The starting design is a 124-residue nanobody modelled against a cupin domain-containing protein from Pseudomonas aeruginosa. It sits along one of the target's strands, with CDR2 and CDR3 reaching onto neighbouring loops and strands.

Target: FSTACYMVSMDDASEEFPTFAHPGTEFLHLLEGELIYRHGNQLYPMQAGDSLTFDGEVPHGPEKLVKVPIRLLSIMNYGAD

Starting nanobody: QVQLQESGGGLVQAGGSLRLSCAASGRFSSTNHMGWFRQAPGKEREFVAAIYRSGRMTYDADSVKGRFAISRDNAKNTVYLQMNSLKPEDTAVYYCAAAENPSPNFGEYAFDYWGQGTQVTVSS

Predicted starting complex, target first:
């Protein structure tokens, strides 16, 4: 298994966001700001201090930025290959 | 096809700053992320930073947090890496890369196009 760790930053309210899907499990921790995060058909409001863990193969990504700037810690665990 | 050309590398003293540029040419209709990797001698190529095509969503490796900032100018098809508070450990060849797929997996295999690299040397 492989682990990747990134700091994700979003400034200014943008309405265009990528939709992600990938093997493995993802952990998100919101350090600053507020947003609504989508995983499949579910919407998750997040504020600073909130965390999500989810199956990365289900389409996911930011849905709406509520309070910028956004700082997210993203940790992804992949299988080998 | 997308072609990438880095510039702005060089020799700098520890604590100094450099700004790398990556000029992109060719067809961009499906390119979603651009980013920077680096490779020090004897080490594996490692992710440094990436930016989504909107310019509003960025990603940083923990090793450069607070010191490096990625940005882009879509009118010029150019991505920048502002490197501040440089340390000797930042010495490496820096590569620009682009990905057609929107996946946030920033392993080197997720990137489809690569520049030839620019040397950054940080002296103590």
């Amino acid at each position: 298994f492989s682990t990747a760790c990134y700091m994700v930053s979003m400034d200014d309210a943008s309405e265009e966001f990528p939709t992600f899907a990938h093997p493995g499990t993802e952990f998100l921790h919101l350090l600053e700001g507020e947003l609504i995060y989508r995983h499949g058909n579910q919407l998750y409001p997040m504020q600073a201090g909130d965390s999500l863990t989810f199956d990365g193969e289900v389409p996911h990504g930011p849905e709406k930025l509520v309070k910028v700037p956004i700082r997210l810690l993203s940790i992804m665990n992949y299988g080998a290959d | 096809q997308v072609q990438l050309q880095e510039s702005g590398g060089g020799l700098v003293q520890a604590g100094g700053s450099l700004r790398l540029s990556c000029a992109a040419s060719g067809r961009f209709s499906s390119t979603n992320h651009m980013g920077w990797f680096r490779q020090a001698p004897g080490k594996e190529r490692e992710f440094v930073a990436a930016i989504y095509r909107s310019g509003r969503m960025t990603y940083d490796a923990d090793s450069v947090k607070g010191r490096f900032a990625i940005s882009r100018d879509n009118a010029k098809n150019t991505v920048y890496l502002q490197m501040n508070s440089l340390k000797p450990e930042d010495t490496a060849v820096y590569y620009c890369a682009a990905a057609e797929n929107p996946s946030p997996n920033f392993g080197e295999y997720a990137f489809d196009y690569w520049g030839q690299g620019t040397q950054v040397t940080v002296s103590s």

Numbering runs sequentially along each chain, not by an antibody scheme. Every structure and binding outcome here is computed, not measured.

Nanobody T58 and D60 form backbone hydrogen bonds with target S9 and M7, while nanobody F47 rests on target Y6. Each mutant is made from, and compared with, the best design so far: the working design.

What would you expect from S103I? In CDR3, S103 only grazes target F20 and H22.

Result: Predicted binding weakens, and the mutant has no reliable pose. The bulkier, branched isoleucine may not fit this part of the loop.

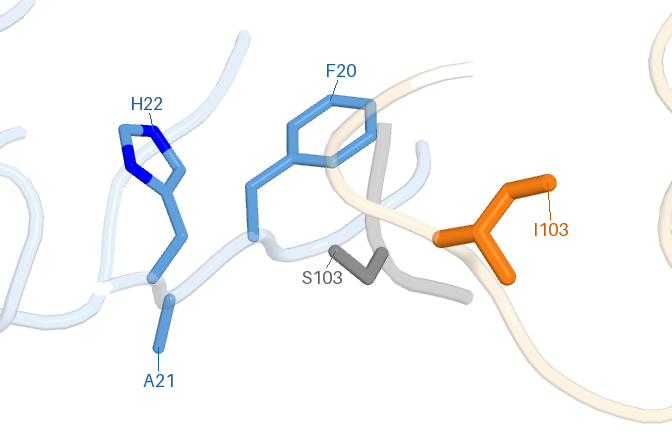
S103I near target F20, A21 and H22, with the old side chain gray, the new one orange and target residues blue. The close-ups each come from a single predicted structure, whose polar contacts are dashed; a bond that most other predictions lack is treated as absent in the text.

Should we worry about R53E? This CDR2 arginine forms a salt bridge with target E16.

Result: Yes, binding is predicted to worsen, with no dependable placement. Putting one glutamate near another probably turns attraction into repulsion.

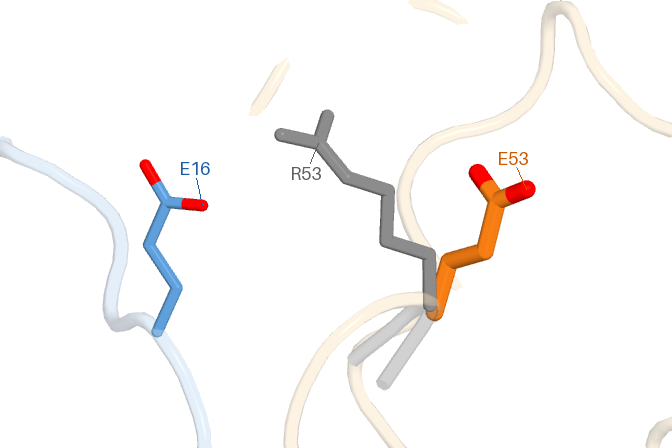
R53E beside target E16.

Does M57S+Y109K leave binding better or worse? M57, in CDR2, lies against target V8, M10, P18, F20 and P62. Y109, in CDR3, has no consistent target contact.

Result: Worse, by prediction, and the pose is uncertain. Losing methionine's hydrophobic reach is a plausible cause, but the pair cannot separate the two mutations.

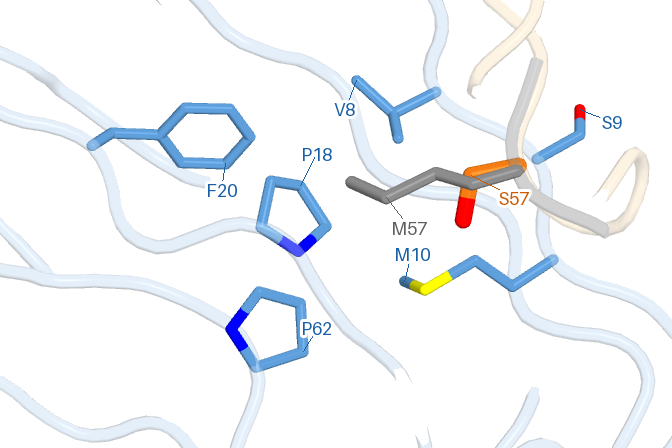
M57S laid onto the earlier design's pose, with target V8, S9, M10, P18, F20 and P62.

Should M57S+P102N be avoided? This shortens the same methionine and replaces a CDR3 proline that brushes target P18, T19 and F20.

Result: Yes, predicted binding drops, again without a trustworthy pose. Suspicion falls on the shared M57S, though removing proline could also loosen CDR3.

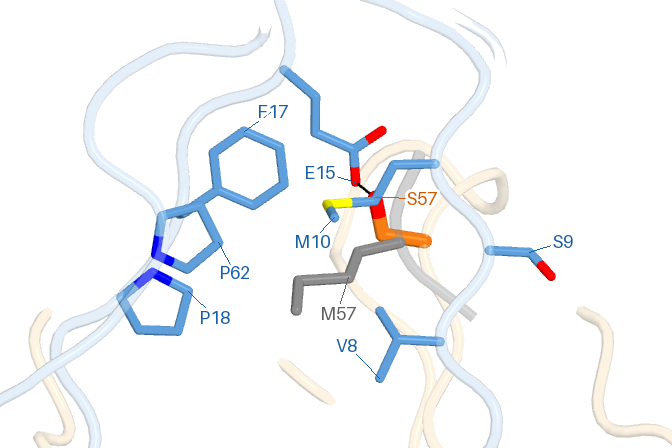
M57S with target V8, S9, M10, E15, F17, P18 and P62.

What might G107R do to binding, if anything? This CDR3 glycine makes only glancing contact with target Y6.

Result: Probably nothing, the model says. Arginine hydrogen-bonds to target S2 and leans on target Y78, but nanobody R53 loses its salt bridge and nanobody Y52 lets go of target E16 and F17. Gains and losses may cancel, and G107 stays.

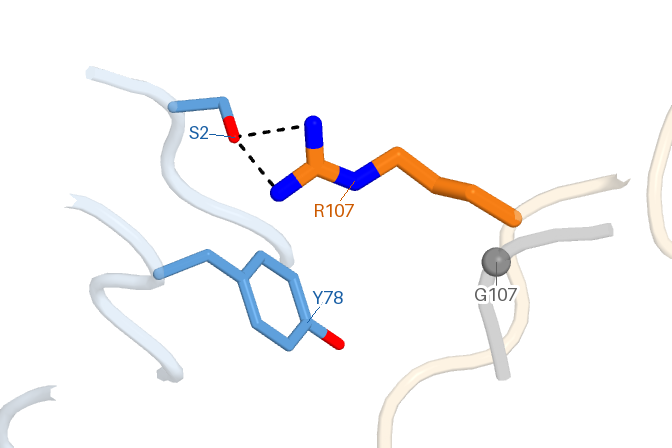
G107R with target S2 and Y78.

Could Y52L+P104V wreck binding? Y52, in CDR2, contacts target E16, F17 and P18. P104, in CDR3, nestles against target F20, H22 and M76.

Result: Binding is predicted to suffer, and no convincing pose emerges. Both replacements are hydrophobic, so shape or loop rigidity may matter, though neither can be blamed individually.

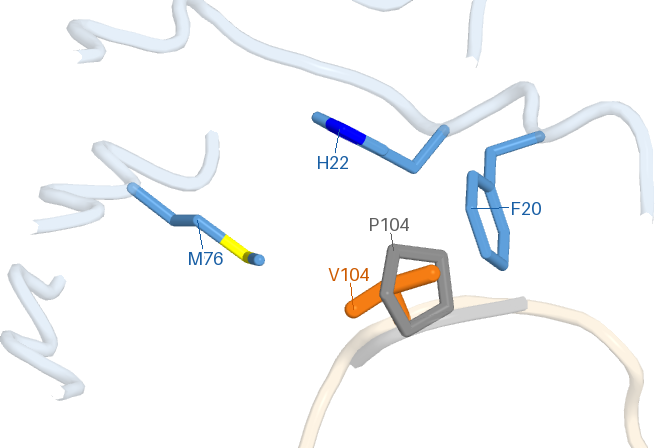
P104V with target F20, H22 and M76.

Is binding better or worse with F106I? This CDR3 phenylalanine lies against target Y6 and also makes a backbone hydrogen bond to it.

Result: Worse in the model, which cannot place the mutant with confidence. A flat ring probably suits the target tyrosine better than a branched chain does.

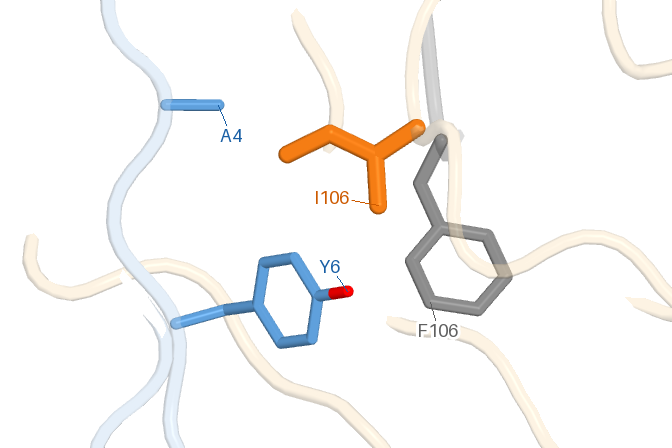
F106I with target A4 and Y6.

Is Y59L one to avoid? Y59, in CDR2, rests on target V8, between the two nanobody residues that pair with that strand.

Result: Yes, computed binding falls and the pose is unresolved. Hydrophobicity alone seems insufficient to replace the ring in this design.

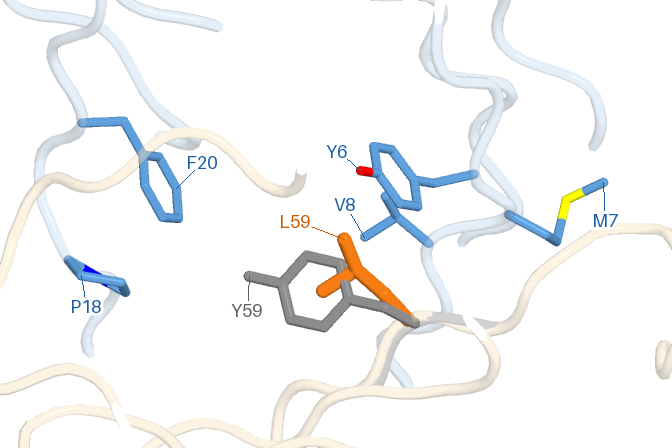
Y59L with target Y6, M7, V8, P18 and F20.

What would you expect from Y59N, which gives that contact with target V8 a small polar side chain?

Result: Probably weaker binding, with no settled pose in the model. Asparagine likely offers the valine too little nonpolar surface.

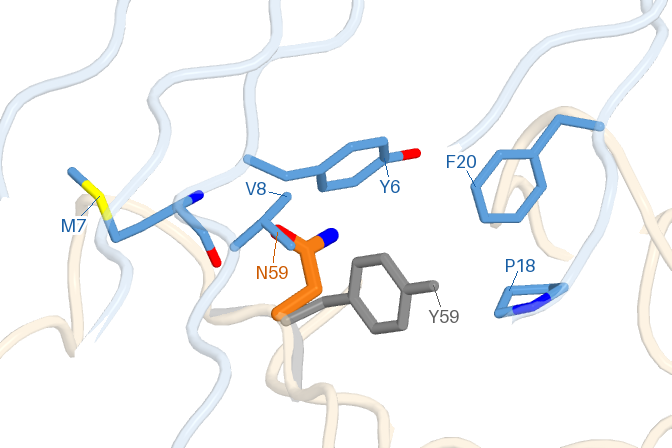
Y59N laid onto the earlier design's pose, with target Y6, M7, V8, P18 and F20.

Is N105P+Y109K cause for worry? Both sit in CDR3, where N105 touches target Y78 and Y109 has no lasting contact.

Result: No, predicted binding improves greatly, and this becomes the working design. P105 keeps the contact with target Y78, while K109 stays uninvolved. Nanobody S54 gains a hydrogen bond to target E15, and nanobody Y59 and D62 reach target Y6 and C5 respectively. Nanobody Y52 releases target E16 and F17, and the R53 salt bridge disappears, so it looks dispensable. A second proline beside P104 may stiffen CDR3 in a useful shape, but neither mutation is tested alone.

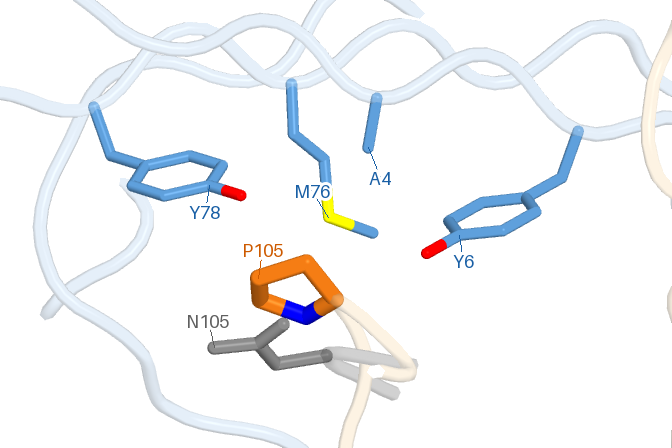
N105P with target A4, Y6, M76 and Y78.

Does Y59K leave binding better or worse? In the new working design, Y59 touches both target Y6 and V8.

Result: Far worse, by prediction, with no credible pose. A flexible, charged side chain probably suits this largely nonpolar patch poorly.

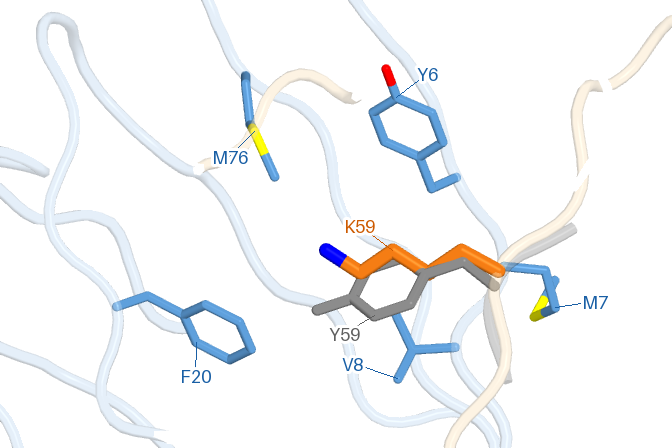
Y59K with target Y6, M7, V8, F20 and M76.

Should M57S by itself be avoided? M57 now contacts target M10, P18 and F20.

Result: Yes, predicted binding declines. Serine keeps target M10, touches target F17 and hydrogen-bonds to target E15, but gives up target P18 and F20. Nanobody Y52 also shifts from target P18 to F17. A new hydrogen bond apparently cannot repay the lost hydrophobic packing.

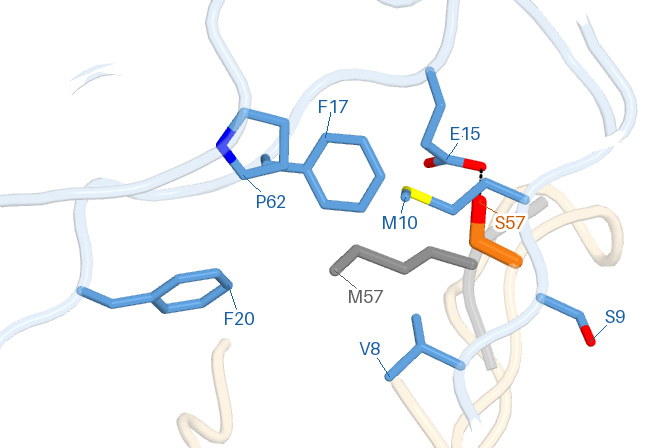
M57S with target V8, S9, M10, E15, F17, F20 and P62.

What might S103I+P105R do? S103 skims target F20 and A21, and P105 sits against target Y78.

Result: Predicted binding weakens sharply, and the placement is unreliable. S103I has already hurt alone, and removing the proline may add to the damage.

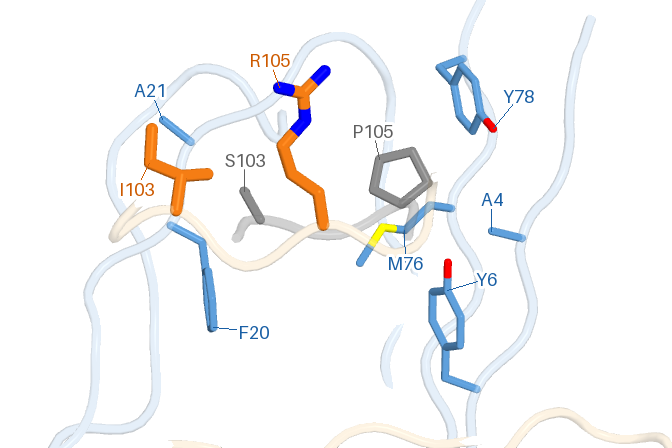
P105R+S103I laid onto the earlier design's pose, with target A4, Y6, F20, A21, M76 and Y78.

Should we be worried about P104E? P104 now presses against target F20 and M76.

Result: Yes, binding is predicted to worsen. Glutamate leaves both partners to touch target H22 and hydrogen-bond to target Y78. Nanobody P105 moves from target Y78 to F20, and nanobody M57 and Y59 lose target F20 and Y6 respectively. Despite some new contacts, this hydrophobic spot seems to prefer a compact nonpolar ring.

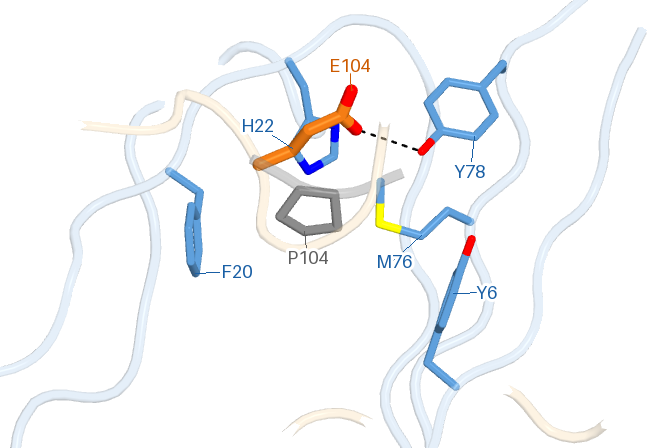
P104E with target Y6, F20, H22, M76 and Y78.

Is binding better or worse with M57S+P104R? M57 covers target M10, P18 and F20, while P104 covers target F20 and M76.

Result: Much worse in the model, with no firm pose. Stripping two nonpolar partners from target F20 may compound the loss seen with M57S alone.

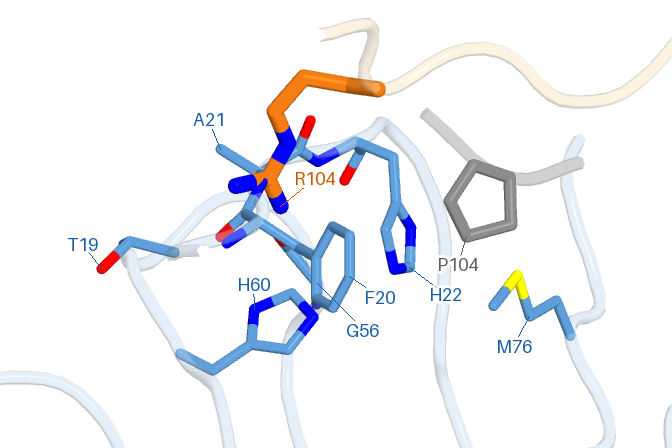
P104R laid onto the earlier design's pose, with target T19, F20, A21, H22, G56, H60 and M76.

Should Y52H+F106N be avoided? Y52 now touches target P18 and F20, and F106 retains its packing and backbone hydrogen bond with target Y6.

Result: Yes, predicted binding drops steeply. H52 contacts target E16 and P18. N106 touches target Y6 and M76 and hydrogen-bonds to target Y78, but the backbone bond to target Y6 is gone. Even the return of nanobody R53's salt bridge does not compensate. Together with F106I, this suggests the phenylalanine matters, although Y52H may contribute.

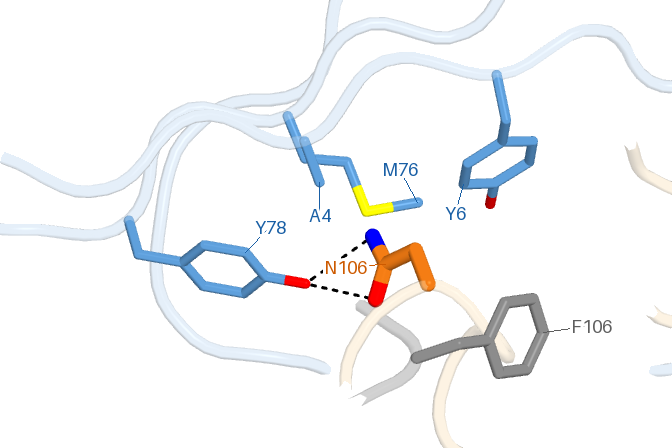
F106N with target A4, Y6, M76 and Y78.

What would you expect from Y52N+Y59I? These CDR2 tyrosines contact target P18 and F20, and target Y6 and V8, respectively.

Result: Probably no change in computed binding, so the working design stays. N52 hydrogen-bonds to target E15, and I59 keeps both of the tyrosine's partners. Position 59 can evidently manage without a ring here. The contacts do not explain why leucine fared worse, and that mutant had a different background.

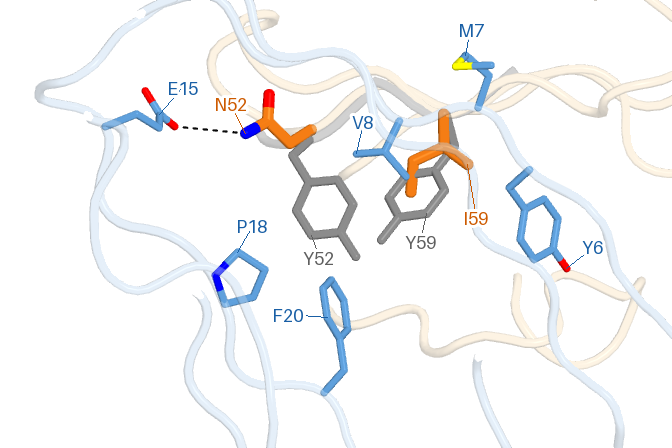
Y59I+Y52N with target Y6, M7, V8, E15, P18 and F20.

Could Y59W wreck binding? It puts a larger ring where tyrosine meets target Y6 and V8.

Result: No, binding is predicted to strengthen greatly, and the mutation is kept. Tryptophan holds both contacts and extends to target F20. Nanobody M57 regains target V8, and nanobody S103 settles against target F20. Nanobody S54 and R56 lose hydrogen bonds to target E15 and D11, and nanobody D62 leaves target C5. The broad indole probably outweighs these losses by joining the strand and loop into one hydrophobic contact.

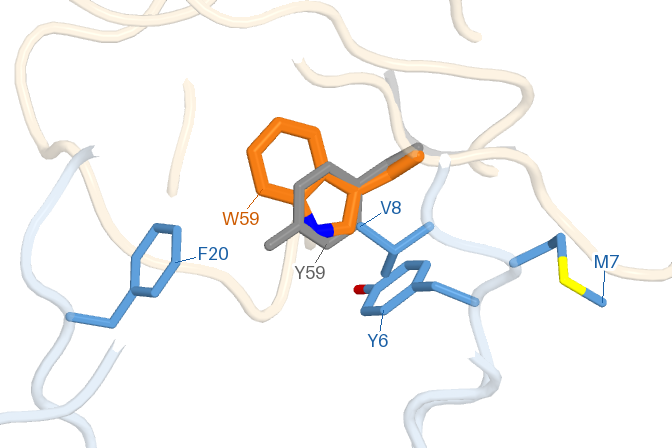
Y59W with target Y6, M7, V8 and F20.

The best design overall is Y59W+N105P+Y109K. Its predicted interface is confident, and its computed binding is far better than the starting design's.

Final nanobody: QVQLQESGGGLVQAGGSLRLSCAASGRFSSTNHMGWFRQAPGKEREFVAAIYRSGRMTWDADSVKGRFAISRDNAKNTVYLQMNSLKPEDTAVYYCAAAENPSPPFGEKAFDYWGQGTQVTVSS

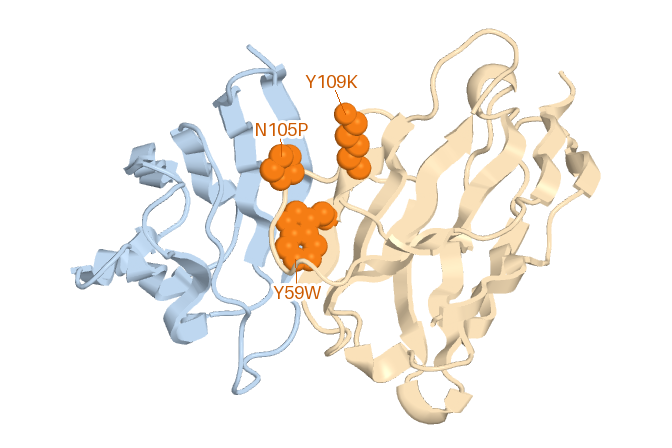
The final complex, with the target pale blue, the nanobody pale orange and side chains that differ from the start as orange spheres.

For this target, the predictions favor nonpolar coverage of its Y6, V8, M10, P18, F20, M76 and Y78, alongside backbone pairing with its M7 and S9. On the nanobody, that means a long hydrophobic methionine at 57, a broad tryptophan at 59, a small serine at 103, proline at 104 and phenylalanine at 106. Proline at 105 is also favored, though its gain comes paired with K109. Position 52 seems more forgiving.

The predictions argue against polar or charged replacements at nanobody positions 57, 59 and 104, isoleucine at 103 or 106, and an acid at 53 near target E16. In these models, extra hydrogen bonds do not make up for weaker hydrophobic packing.